The starting design is a nanobody set against a DUF211 domain-containing protein from unclassified Candidatus Bathyarchaeota. The structures are modeled, and every effect on binding is a prediction drawn from them, not a measurement.

Target: MGKQRPQLSKVVLDVLKPHRPSVVELGKALSQLPGVLSINITLGEVDVDTESVKITIEGNGLNYEEIEKTIKRFGAAIHSIDEVIYS

Starting nanobody, numbered sequentially rather than by an antibody scheme: QVQLQESGGGLVQAGGSLRLSCAASGSTSSITVMGWYRQAPGKEREFVAAIILNGGASYADSVKGRFTISRDNAKNTVYLQMNSLKPEDTAVYYCAVKNFRGSGPSYWGQGTQVTVSS

In silico complex, binder last:
């Protein structure tokens, strides 16, 4: 019985987004990506022009490129990757 | 340090259009948001529009559908296309920028006057 290679199972992102589309719409879009089991989006600072969010994505075999593409499609900028887990 | 140079203000008839420009120079690599604010006589400065680097735009309700913000990343320049101008749009328009962290703009331009006659 051989061991499988670890795959991306968790990522935590610090993100700046426009007010629309909402965190609900962003969460729905992210939840539809392959391998995603859970999405948590926590609203941080809300300014007149933008809002910051912490996005936690957990799953099996997550595709970071697709996650990044989806976030950018919503007009957001990813400031940092604060946590990654391969398992 | 960031320097902001605004242009495009002036006097325009109601219903007309103007295009404002703001070029950023200096230490621009940390700029994440560029935008426009305005201040009419006797009023507080208010948000007009902003755009995130490689991202989406936000607009105040009072200008939505009439104003369009855009950005030329190669020139570090933001534009505000103002259509269907109203006398209520009369104000000094300020370019503003901020980096990713912090609330509100970090740097401001000197302002450009927009006057809309009825």
């Amino acid at each position: 019985m051989g061991k499988q290679r670890p795959q991306l199972s968790k990522v935590v992102l610090d993100v700046l987004k426009p007010h629309r589309p909402s965190v609900v719409e962003l969460g729905k879009a992210l939840s539809q990506l392959p391998g995603v089991l859970s999405i948590n989006i926590t609203l941080g600072e809300v300014d007149v022009d933008t809002e910051s969010v912490k996005i936690t994505i957990e799953g099996n075999g997550l595709n970071y490129e697709e996650i990044e593409k989806t976030i950018k499609r919503f007009g957001a900028a990813i400031h940092s990757i604060d946590e990654v887990i391969y398992s | 340090q960031v320097q902001l140079q605004e242009s495009g203000g002036g006097l325009v008839q109601a219903g007309g259009s103007l295009r404002l420009s703001c070029a950023a120079s200096g230490s621009t690599s940390s700029i994440t948001v560029m935008g426009w604010y305005r201040q009419a006589p006797g009023k507080e400065r208010e948000f007009v529009a902003a755009i995130i680097l490689n991202g989406g735009a936000s607009y105040a309700d009072s200008v939505k559908g009439r104003f369009t913000i855009s950005r030329d990343n190669a020139k570090n320049t933001v534009y505000l296309q103002m259509n269907s101008l109203k006398p209520e749009d009369t104000a000094v328009y300020y370019c503003a920028v901020k980096n990713f962290r912090g609330s509100g703009p970090s740097y401001w331009g000197q302002g450009t006057q927009v006057t809309v006659s009825s």

The binder's framework Phe47 rests on the target's Val48 and Asp49. From CDR2, Ala50 and Ser58 also meet Asp49, Ile52 lies against target Leu16, Lys17, Pro18 and Thr50, and Gly56 hydrogen-bonds backbone to backbone with target Gly75. From CDR3, Lys98 forms salt bridges with target Asp47 and Asp49 and a hydrogen bond with Thr50, while Phe100 covers target Asp14, Val15, Leu16 and His79.

## Variant 1

On this prediction, I52E+F100N+R101Q would make binding weaker. The model cannot place the variant confidently. Binder Ile52 and Phe100 both pack around target Leu16, so polar replacements plausibly remove hydrophobic contact, whereas Arg101 only grazes target His79. The individual effects cannot be separated.

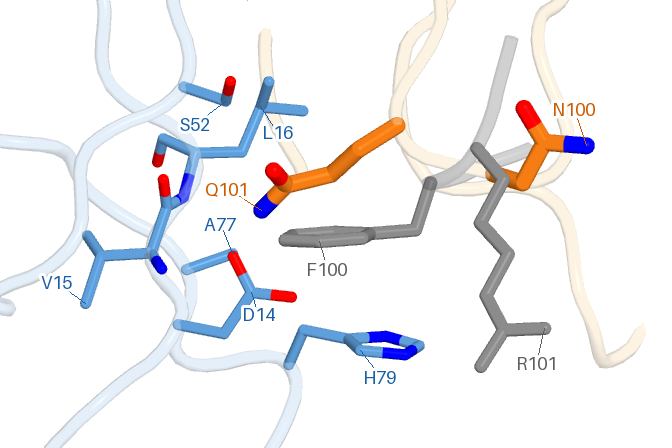
F100N and R101Q laid onto the earlier pose near target Asp14, Leu16 and His79, with old side chains gray, new ones orange and target residues blue. The close-ups each come from a single predicted structure, whose polar contacts are dashed; the discussion ignores those that don't recur across predictions.

## Variant 2

According to the prediction, A57P+K98R makes the binder better at holding the target. Arg98 keeps the lysine's bonds to target Asp47, Asp49 and Thr50, and Pro57, like the alanine, only brushes target Pro18. Proline may stiffen CDR2, but the contacts do not explain the gain. This variant becomes the current lead.

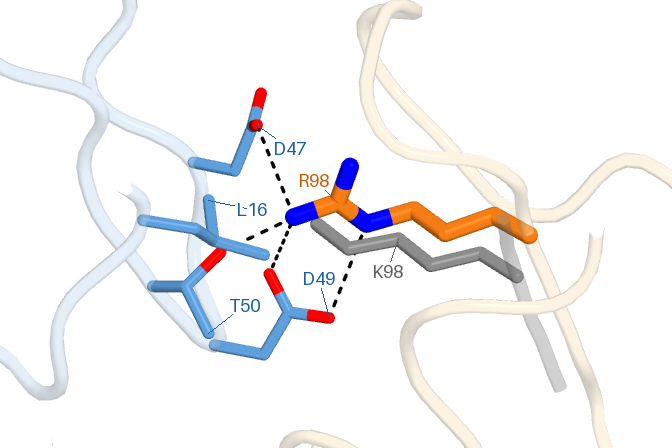
K98R beside target Asp47, Asp49 and Thr50.

## Variant 3

Versus the current lead, L53V is predicted to bind better. Both the leucine and the smaller valine make only glancing contact with target Ala77. The improvement belongs to this mutation alone, although no new interaction accounts for it. Val53 is carried forward.

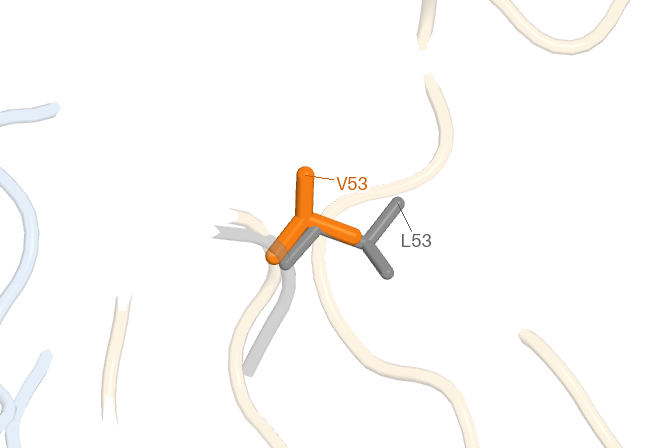
L53V, with no target residue near enough to be drawn.

## Variant 4

G55Q+F100L would make binding much weaker, on this prediction. No reliable pose emerges. Leucine is hydrophobic but lacks the flat ring that binder Phe100 spreads over target Asp14 to Leu16 and His79. Glutamine may also constrain CDR2 where Gly55 skims target Gly75.

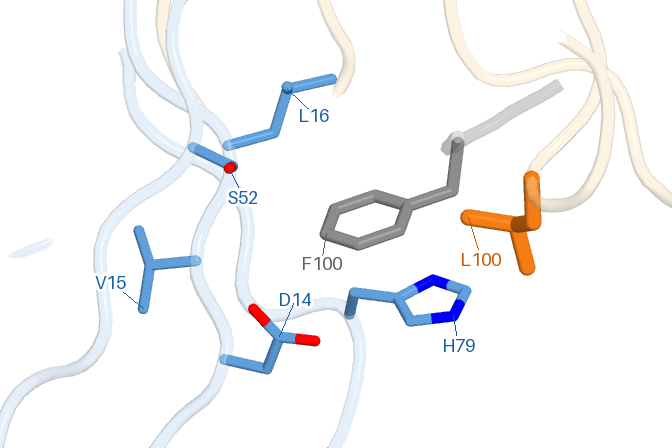
F100L laid onto the earlier pose near target Asp14, Val15, Leu16 and His79.

## Variant 5

The prediction is that G56T+F100Y makes the binder far worse at holding the target. Its placement is again uncertain. Tyrosine keeps the ring at binder position 100 but adds a hydroxyl, and branched threonine may disturb the backbone hydrogen bond between binder Gly56 and target Gly75. Either could be responsible.

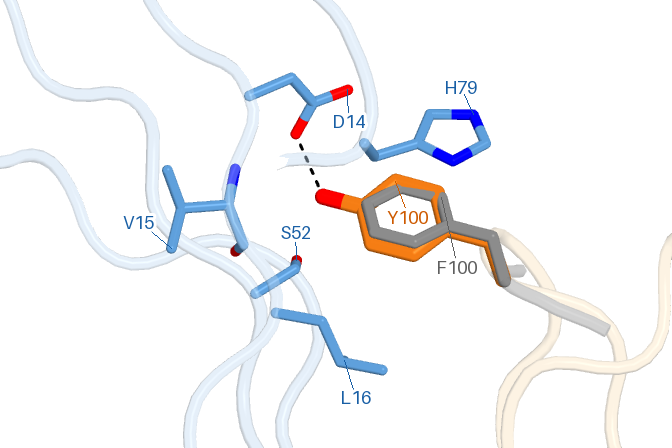
F100Y with target Asp14, Val15, Leu16 and His79.

## Variant 6

Compared with the current lead, N54I+F100L is expected to bind far worse. Binder Asn54 lies at the fringe, by target Ala76 and Ala77, and the new complex cannot be modeled with confidence. Both variants containing Leu100 share this result, which casts suspicion on losing the ring, though each carries another mutation.

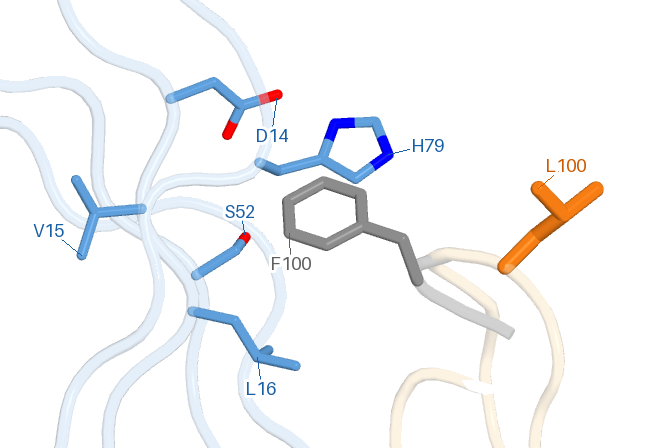
F100L with target Val15, Leu16, Ser52 and His79.

## Variant 7

On this prediction, A50S+N99S would make binding much stronger. Binder Ser50 keeps the alanine's packing against target Asp49 and adds a hydrogen bond to it, and binder Ser58 now packs there as it did at the start. Position 99 has no persistent target contact before or after. A small hydroxyl beside the carboxylate is therefore the likelier source of the gain. Both mutations enter the current lead.

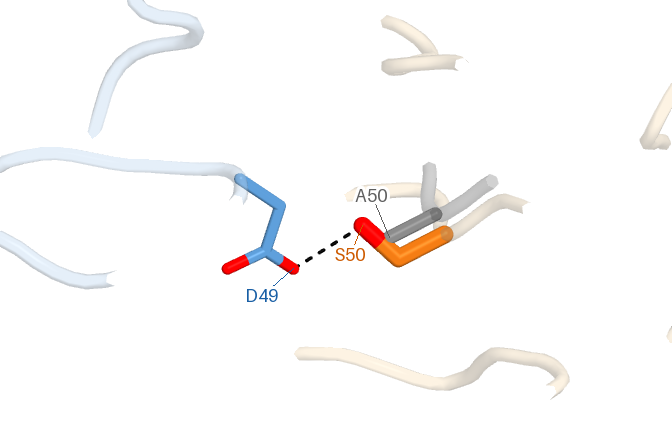
A50S beside target Asp49.

## Variant 8

According to the prediction, T32S+N54G+R98K improves the binder's hold on the target. Restored Lys98 gives up the arginine's packing on target Asp47 but keeps the salt bridges and the hydrogen bond. Ser32 in CDR1 grazes target His79 as well as Leu16, and Gly54 stays marginal. These small shifts leave the gain unexplained, but all three mutations are kept. Either positive residue appears workable at position 98.

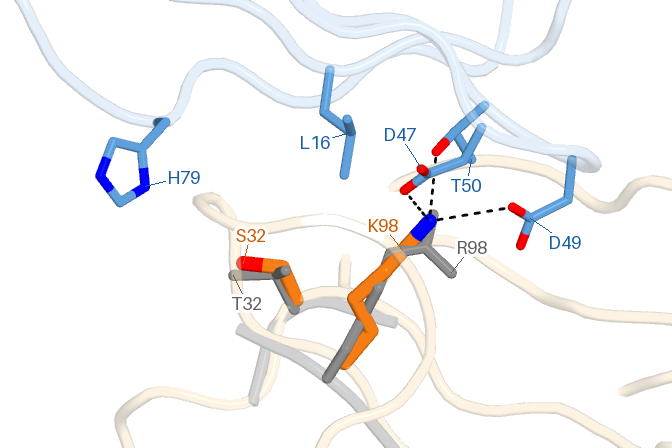
R98K and T32S near target Leu16, Asp47, Asp49, Thr50 and His79.

## Variant 9

Against the current lead, K98D is predicted to bind far worse. The binder's bonds from this position to target Asp47, Asp49 and Thr50 vanish, and a negative charge now faces Asp47. Further along CDR3, Phe100 loses target Val15, and Gly102 loses the backbone hydrogen bond it makes to target Glu45 in the lead. This lone mutation suggests that a positive charge here anchors the loop.

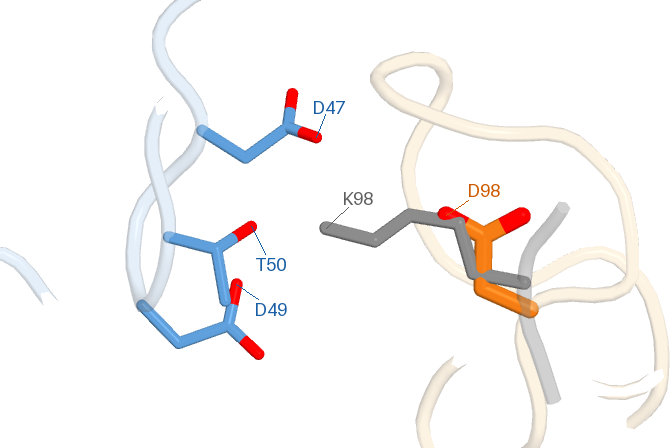
K98D facing target Asp47, Asp49 and Thr50.

## Variant 10

S50A+P57T+G102S would weaken binding greatly, the model indicates. Binder Ala50 still packs on target Asp49 but cannot hydrogen-bond to it. Ser102 loses the backbone bond to target Glu45, and Phe100 slips off target Ser52, which it touches in the lead. Thr57 remains peripheral, so the lost hydrogen bonds are the more probable cause.

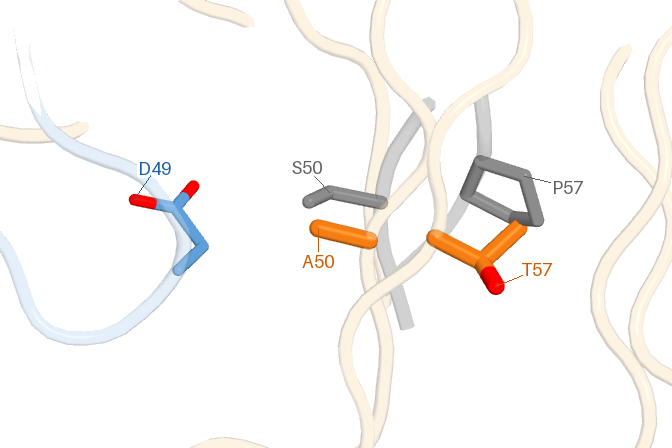
S50A and P57T, shown with target Asp49.

## Variant 11

By the prediction, S50N+G102L leaves the binder far worse at holding the target. Yet contacts are gained: Leu102 keeps the backbone bond to target Glu45 and packs on Leu16, Glu45, Asp47, Thr50 and Glu51, while binder Ser103 bonds to Glu45 and binder Tyr37 to Asp49. Asn50 hydrogen-bonds to target Asp49 without packing on it, binder Ser58 loses its grip on Asp49, and binder Phe47 leaves Val48. The larger side chains seem to shift the nanobody, and the new contacts apparently do not compensate.

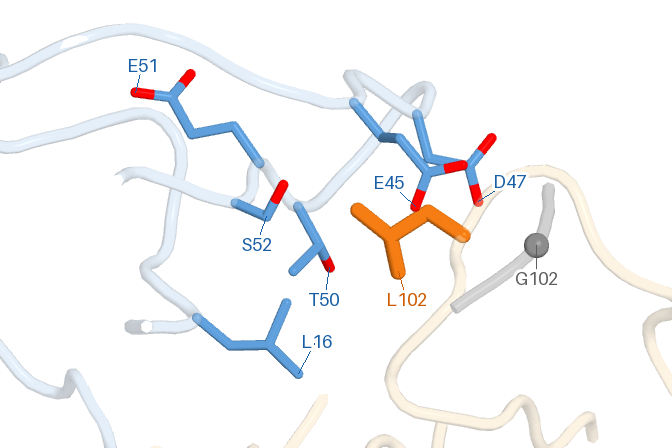
G102L among target Leu16, Glu45, Asp47, Thr50 and Glu51.

## Variant 12

Relative to the current lead, G55W+K98T is computed to bind far worse. No dependable pose is found. Threonine cannot reproduce the binder lysine's salt bridges to target Asp47 and Asp49, and tryptophan puts great bulk where glycine only skims target Gly75 and Ala76. Both changes may contribute.

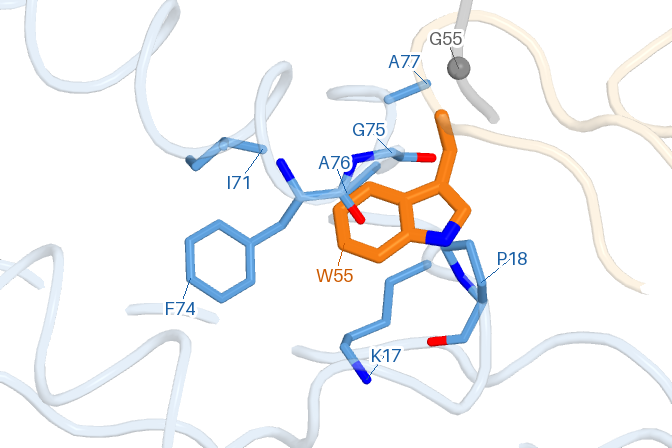
G55W laid onto the earlier pose near target Lys17, Pro18, Phe74, Gly75 and Ala76.

## Variant 13

On this prediction, G54A+S58E would make binding much weaker. Binder position 54 keeps its faint contact with target Ala76 and Ala77. Glu58 packs on target Asp49 but forfeits the serine's hydrogen bond to that residue's backbone. Trading a hydrogen-bond donor for an acid beside an aspartate is the more evident liability.

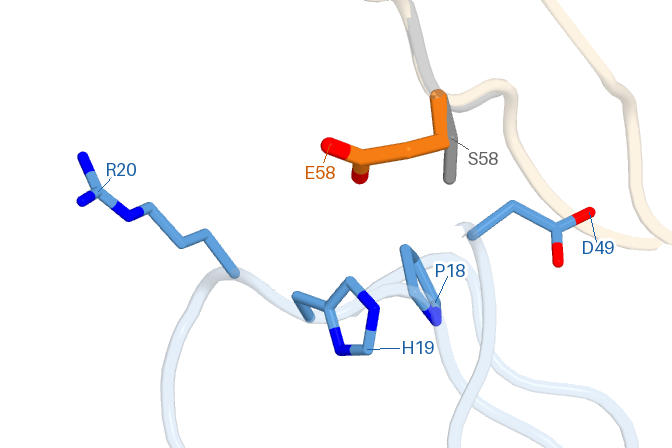
S58E near target Pro18, His19, Arg20 and Asp49.

## Variant 14

According to the prediction, S50A+F100Y+G102S greatly loosens the binder's hold. Tyr100 hydrogen-bonds to target Asp14 and retains most of the phenylalanine's packing, losing Val15. As in variant 10, binder Ala50 and Ser102 lack the hydrogen bonds to target Asp49 and Glu45. That shared pair could explain the decline, so the effect of tyrosine itself remains open.

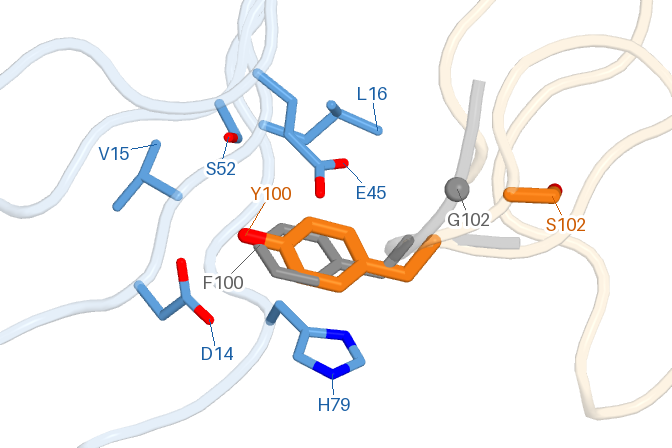
F100Y and G102S near target Asp14, Leu16, Glu45, Ser52 and His79.

## Variant 15

Versus the current lead, K98G+G102D is expected to bind far worse. Gly98 has no lasting target contact, and binder Ser58 stops packing on target Asp49. Asp102 loses the backbone bond to target Glu45 and merely brushes Asp47. Removing a positive charge while adding a negative one presumably suits this acidic surface poorly.

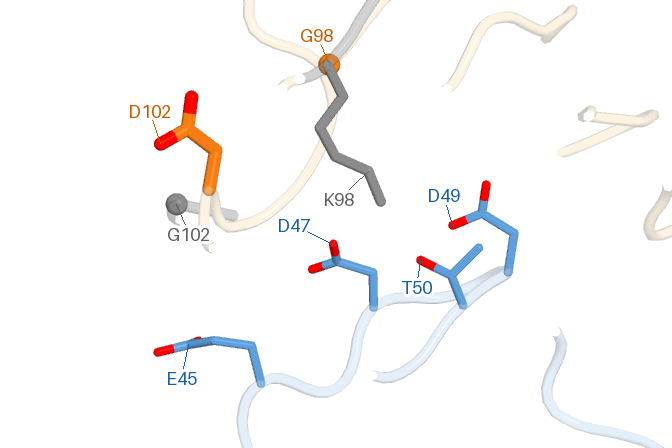
K98G and G102D near target Glu45, Asp47, Asp49 and Thr50.

## Variant 16

In the model, S32V+V53L+G102R would make binding weaker. Binder Val32 now packs on target Leu16 and Tyr37 on Val48, but Phe100 loses target Val15 and Ser52. Despite its complementary charge, Arg102 only grazes target Glu45 and Asp47, and the backbone bond disappears. Leu53, still marginal by target Ala77, also undoes an earlier favorable change, so no single cause stands out.

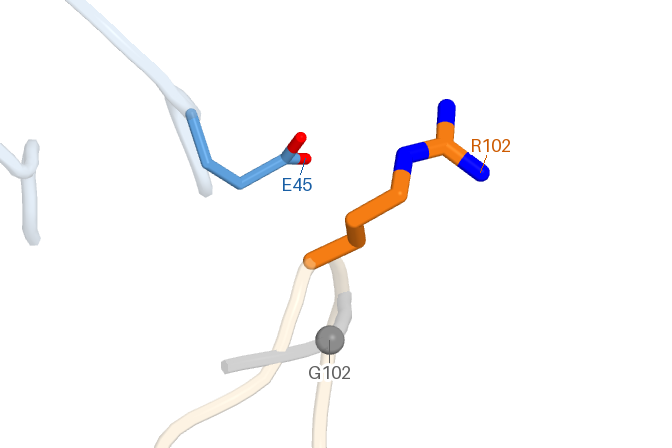
G102R near target Glu45.

## What the target wants

The best design is variant 8, which carries T32S+A50S+L53V+N54G+A57P+N99S relative to the start. It is predicted to bind far better, with a confidently modeled interface.

Final nanobody: QVQLQESGGGLVQAGGSLRLSCAASGSTSSISVMGWYRQAPGKEREFVASIIVGGGPSYADSVKGRFTISRDNAKNTVYLQMNSLKPEDTAVYYCAVKSFRGSGPSYWGQGTQVTVSS

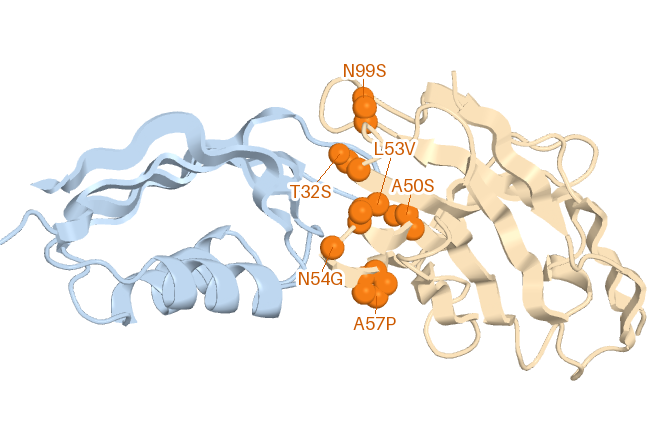
The final complex, with the target pale blue, the binder pale orange and the side chains that differ from the start as orange spheres.

The predictions favor a binder that complements the target's acidic stretch from Glu45 to Asp49. That means lysine or arginine at binder position 98, small hydrogen-bonding serines at 50 and 58 for Asp49, and Phe47 against Val48. Glycine is preferred at 102, where the backbone bonds to Glu45; every variant with a side chain there fares worse, although always alongside other mutations.

Around target Leu16, the predictions favor hydrophobic Ile52 and aromatic Phe100, with binder Arg101 forming a salt bridge to target Asp14 in the final model. Near target Gly75 to Ala77, they favor valine at binder position 53 and, more tentatively, glycines at 54 to 56, preserving the backbone bond from Gly56. They argue against acids facing the target's aspartates, an uncharged position 98, bulk in the glycine-rich part of CDR2, and new contacts gained at the expense of those around Val48 and Asp49.